The target is a Dabb family protein from Actinomycetes.

Target sequence: MLRHIVLVKSDHPEVEKVLNDLPSLIGQVPGLVEVTVAQDHGSMNRGYDRLFILDFDGPDSLAGWDVHPVHTPIRDTLLALAELIVFDIEAGGDLRQSTPGATHGATEV

Starting minibinder sequence: MTLEELEEFVEQKYRILRKIGLNYEEIFKVLAELAIEFFKDENPSPEEEKRLLKEVKRIAERAERRFKEELSR

All structures and binding outcomes here are predictions, with no experiment behind them.

The first change is F39->L, in helix 2 of the binder. The predicted hold on the target is far looser. Phenylalanine and leucine both only graze target R46, although binder I20 loses its packing against target A38. These small differences do not readily explain so large a drop, and the starting design stays in place.

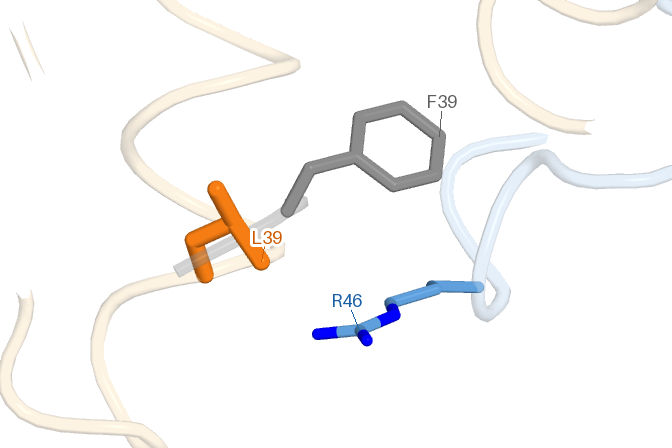
F39->L beside target R46, with the old side chain in gray, the new one in orange and target residues in blue. Throughout, dashed lines are the polar contacts of just the one model drawn; only those that persist from model to model count as bonds in the text.

Introduced together into the binder, E8->W, F9->M and I36->F severely compromise the predicted affinity. E8 and F9, in helix 1, originally rest against target M44, while I36 has no lasting target contact. The variant cannot be placed reliably on the target. Disturbed packing around M44 is a possible cause, but no single change can be blamed.

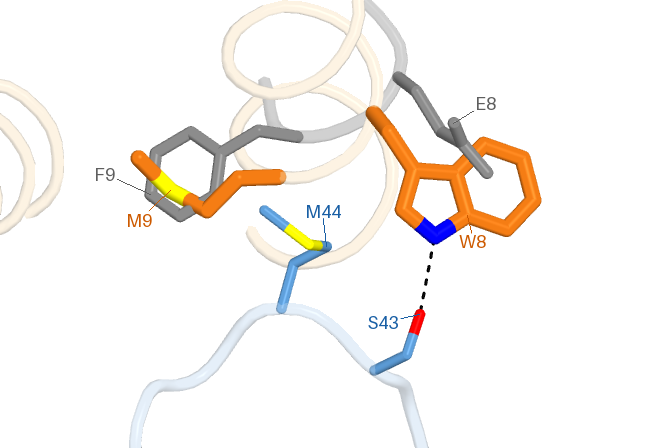
E8->W and F9->M near target S43 and M44.

Under E8->D, A32->E and F39->V, the interface is expected to become much weaker. Aspartate shortens a side chain that lies against target M44, and valine replaces the ring that skims target R46; binder A32 has no steady contact to lose. No dependable binding arrangement emerges, and the three effects cannot be separated.

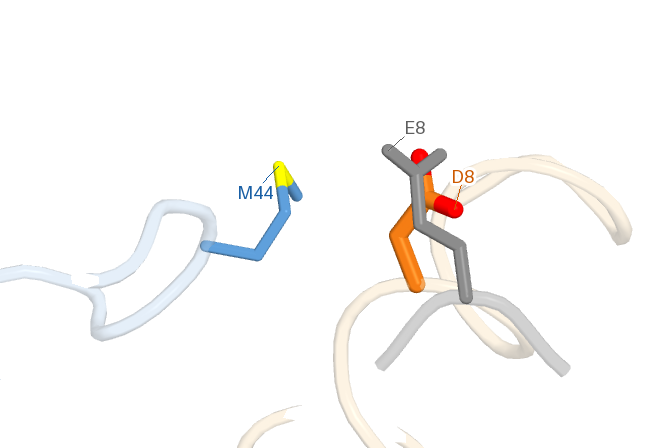
E8->D beside target M44.

Variant E37->I is predicted to enhance affinity. The glutamate in binder helix 2 hardly reaches target I85, whereas isoleucine packs against it. A branched hydrocarbon probably suits this nonpolar strand residue better than a carboxylate, which prefers to stay hydrated. The variant becomes the best design so far, and I37 is carried forward.

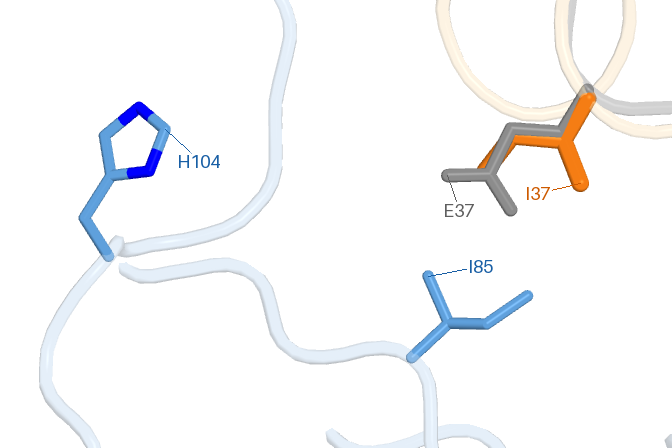
E37->I with target I85 and H104.

Binding is next evaluated for L17->F, which helps in the prediction. Leucine in binder helix 1 only brushes target L51, and the larger phenylalanine settles against it. The ring appears to fill space over the target's strand, outweighing the lost packing of binder L34 on target I85 and binder F39 on target M44. F17 joins I37 in the best design so far.

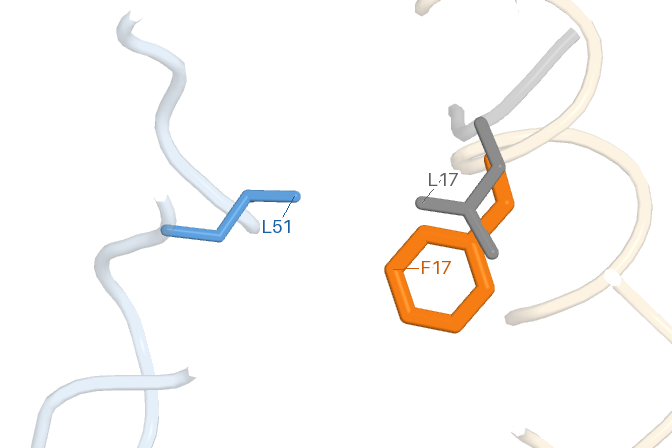
L17->F beside target L51.

The next change is Q12->R, and the modelled hold is looser. Glutamine in binder helix 1 contacts target G42 and S43, with hydrogen bonds to S43 that include its backbone. Arginine trades the S43 interactions for a salt bridge to target D40. Despite some new contacts elsewhere, neighbouring binder K13 loses its packing on target D40 and N45 and its bond to the S43 backbone. Arginine may be competing with K13 for this loop, and Q12 is retained.

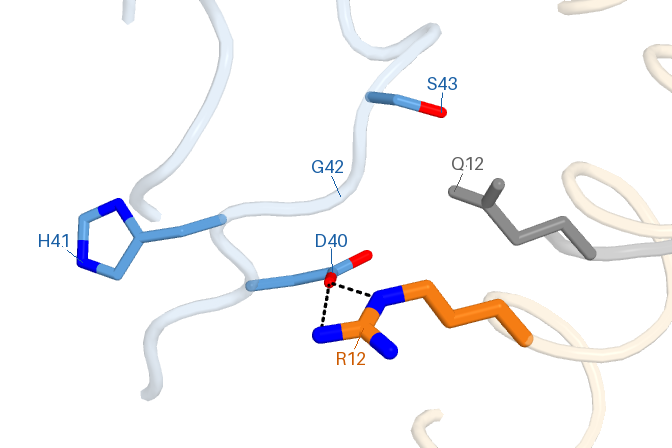
Q12->R with target D40, H41, G42 and S43.

Introduced at the same position, Q12->K greatly compromises the computed affinity. Lysine keeps a hydrogen bond to target S43 but gives up the backbone bond and the packing on G42 and S43. Other contacts come and go, with binder F38 leaving target N45 and binder I20 shifting from target A38 to I53. As with arginine, a long cation beside K13 may unsettle the fit, so this change is also dropped.

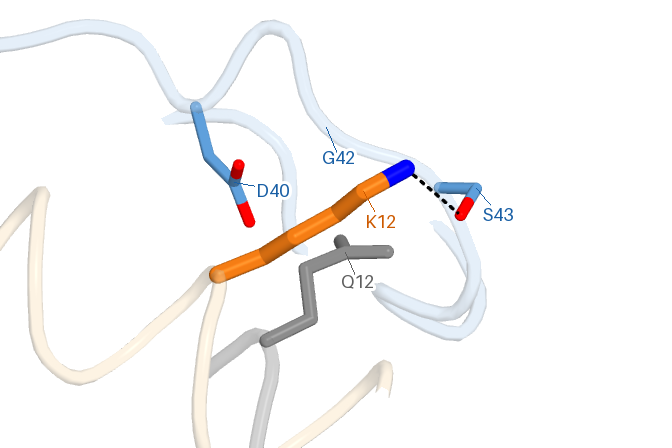
Q12->K with target D40, G42 and S43.

Under V30->T, the predicted interface becomes far weaker. Both side chains pack from binder helix 2 against target F87, so the contacts alone do not explain the loss. Threonine has nearly the shape of valine but exchanges a methyl for a hydroxyl, and burying that polar group is probably costly. V30 stays.

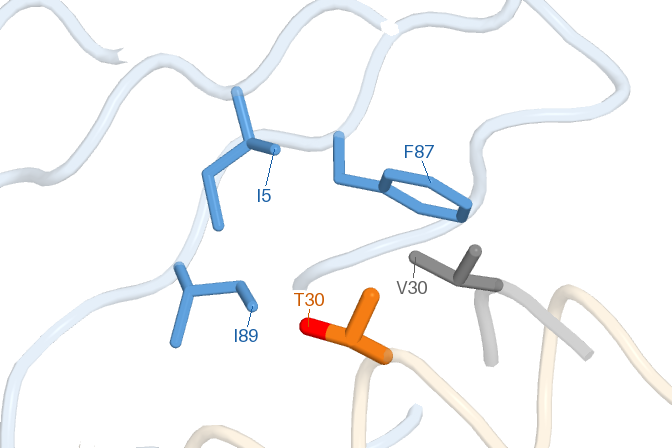
V30->T among target I5, F87 and I89.

The variant combining E25->D, E26->L and E33->S is predicted to lower affinity sharply. Binder position 25 makes no steady contact in either form. L26 still touches target I89 but cannot make glutamate's salt bridge to target R3, while S33 stays on target F87 and adds a hydrogen bond to target Q97. The missing salt bridge is a plausible cause, though this variant does not isolate it. None of the changes is kept.

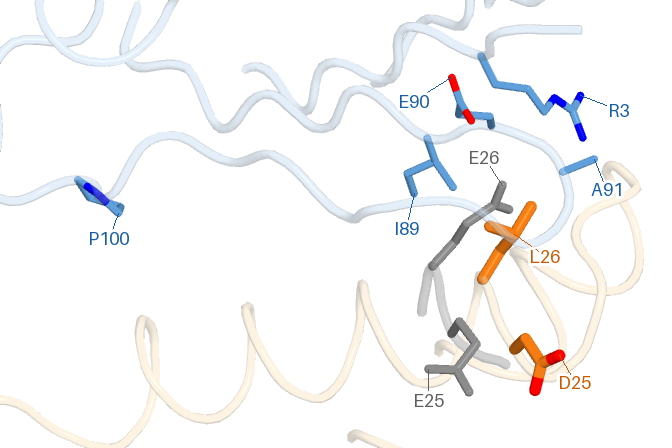
E26->L and E25->D with target R3, I89, E90, A91 and P100.

Binding is then evaluated for E26->Y alone, which hurts it badly in the model. Tyrosine lies against target R3, I89, E90 and A91 and hydrogen bonds to the A91 backbone, but the salt bridge to R3 is gone. Both replacements of binder E26 remove its charge, suggesting that pairing with the arginine matters more than covering extra surface. Glutamate remains.

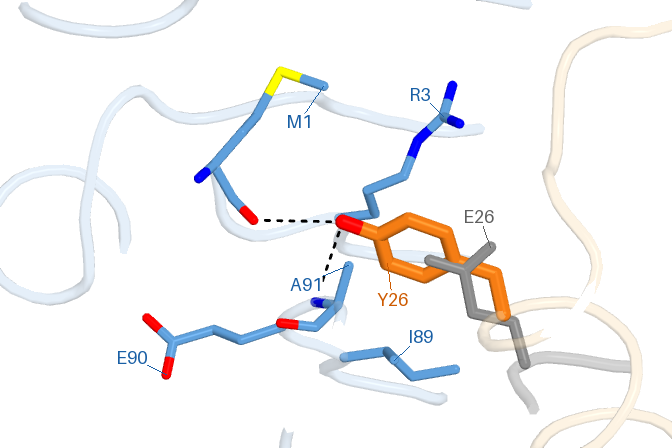
E26->Y with target M1, R3, I89, E90 and A91.

With the change K13->H, the expected hold on the target is far looser. In the best design so far, this helix 1 lysine forms a salt bridge with target D40, bonds to the S43 backbone and packs against D40 and N45. With histidine, no reliable placement is found. Being shorter and mostly uncharged, it probably cannot anchor this loop as lysine does.

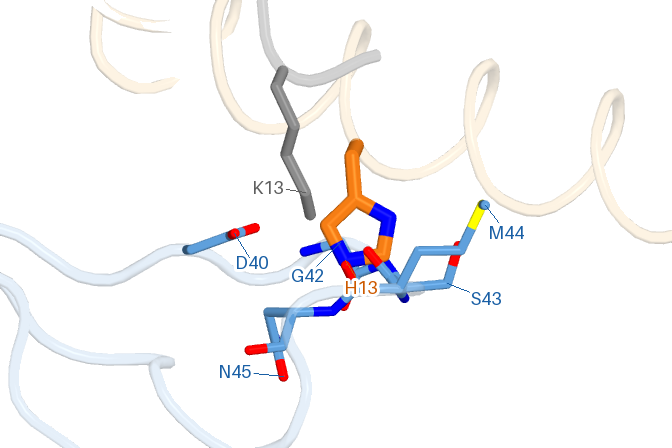
K13->H, laid onto the earlier design's pose, with target D40, G42, S43, M44 and N45.

Introduced into binder helix 2, F38->L leaves the predicted affinity heavily compromised. Phenylalanine sits against target N45, R46 and Y48, and its backbone hydrogen bonds to R46. The leucine variant has no well-defined bound position. Since leucine is also hydrophobic, this loop seems to need the size or flat face of the ring, and F38 is retained.

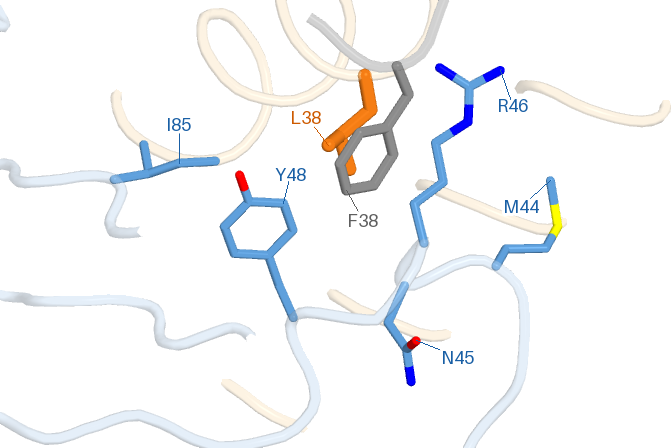
F38->L with target M44, N45, R46, Y48 and I85.

Under E8->Y, G21->W and I37->D, the modelled interface becomes much weaker. Beforehand, binder E8 touches target M44, G21 in the loop between the helices makes a backbone hydrogen bond to target R3, and I37 covers target I85. Afterwards, the binder's placement is uncertain. Tryptophan may distort the turn and aspartate may be ill suited to I85, but neither effect is isolated. The variant is set aside.

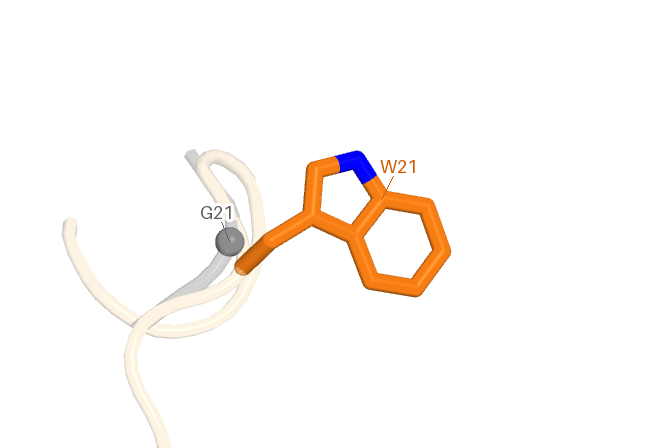
G21->W, laid onto the earlier design's pose, with no target residue near enough to draw.

Variant E8->Y, K13->L and F39->S is computed to be strongly affinity-lowering. It alters the binder's contact with target M44, removes the charge that pairs with target D40 and deletes the ring near target R46. No trustworthy complex results. The loss agrees with the earlier single changes at binder positions 13 and 39, although each share is unknown. The best design so far is unchanged.

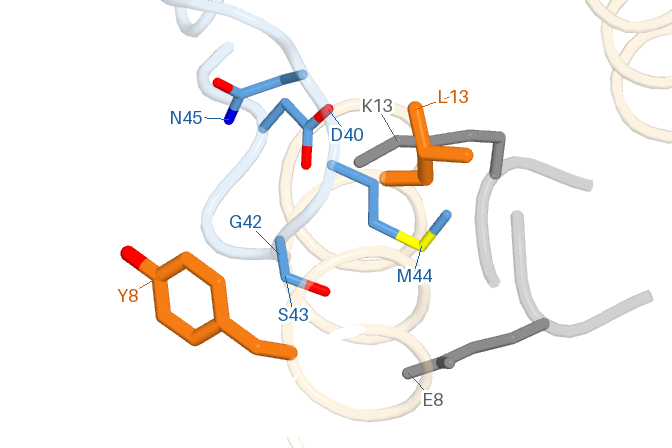
K13->L and E8->Y, laid onto the earlier design's pose, with target D40, G42, S43, M44 and N45.

Binding is evaluated for I16->Y, K29->V and E33->R, which together are predicted to help. Y16 keeps isoleucine's packing on target D40, extends to Q39 and hydrogen bonds to the D40 backbone. V29 retains lysine's contact with target I89 and adds L95. R33 stays against target F87 and gains a hydrogen bond to the V86 backbone. Binder F17 also reaches target L7. Backbone bonding and added nonpolar packing may both contribute, but the credit belongs to the set, and all three changes are carried forward.

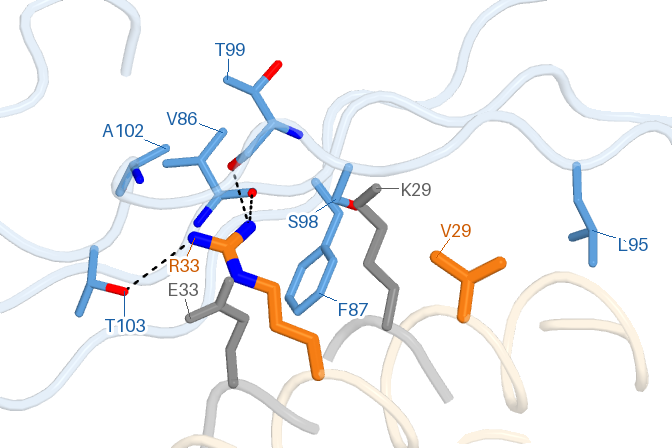
K29->V and E33->R with target residues including V86, F87, L95 and S98.

The change Q12->L leaves the predicted hold neither appreciably tighter nor looser. Leucine gives up glutamine's hydrogen bonds to target S43 and its contact with G42, and leans on S43 instead. Those bonds therefore seem dispensable when a neutral side chain of similar size packs in their place. With nothing gained, Q12 stays.

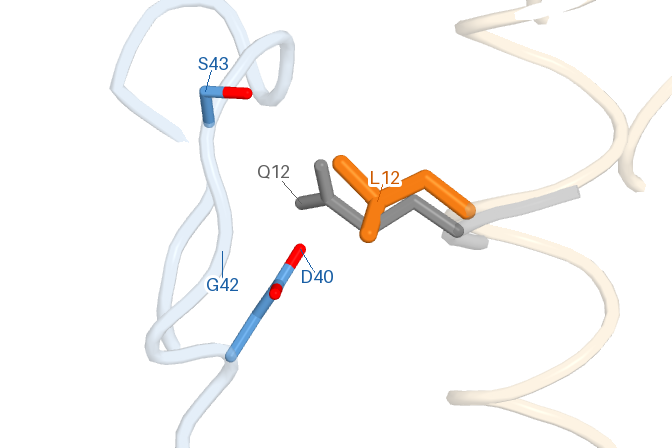
Q12->L with target D40, G42 and S43.

Introduced into the binder, Q12->F compromises the expected affinity. Phenylalanine makes no lasting contact to replace those of glutamine with target G42 and S43. Binder F39 gains packing on target M44, but binder K13 loses its bond to the target S43 backbone and binder F17 leaves target L7. The bulky ring may fit beside this loop less easily than glutamine or leucine, and it is not adopted.

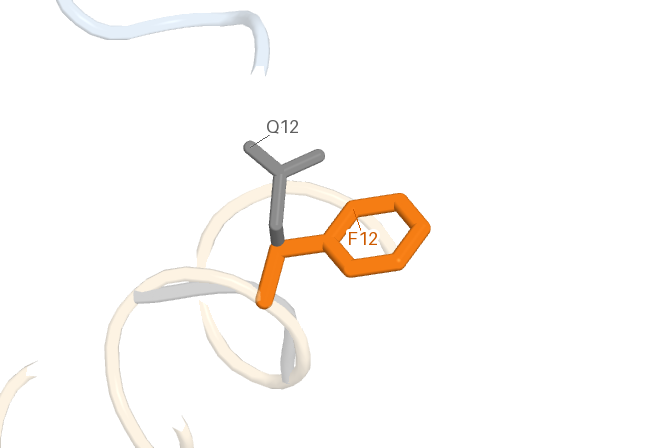
Q12->F, with the old binder laid onto the new pose and no target residue near enough to draw.

The best design overall carries I16->Y, L17->F, K29->V, E33->R and E37->I. It is predicted to bind far better than the starting design, and its interface is modelled with confidence.

Final sequence: MTLEELEEFVEQKYRYFRKIGLNYEEIFVVLARLAIIFFKDENPSPEEEKRLLKEVKRIAERAERRFKEELSR

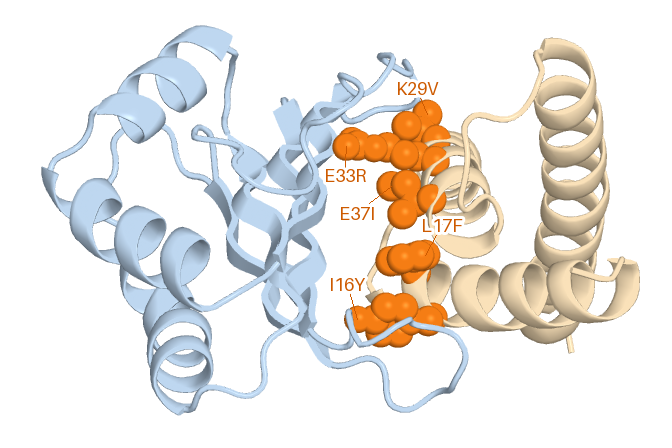
The final complex, with the target in pale blue, the binder in pale orange and side chains that differ from the start as orange spheres.

The predictions favor a binder that covers the target's strands with nonpolar side chains: an aromatic F17 on target L7 and L51, an aliphatic V30 on target F87 and I37 on target I85, supported by binder I20 and L34. Around this patch they favor matched charges, with binder K13 at target D40 and binder E26 at target R3, and the ring of binder F38 against target N45, R46 and Y48. Binder Y16, V29 and R33 are favored as a group that extends the packing and bonds to the target's backbone. Position 12 accepts a neutral, medium-sized glutamine or leucine.

On the binder, the predictions argue against giving up either salt bridge, even for broader contact, and against putting a polar group at position 30 or a cation or bulky ring at position 12. They also disfavor shrinking F38 or F39, even though F39 scarcely meets the target.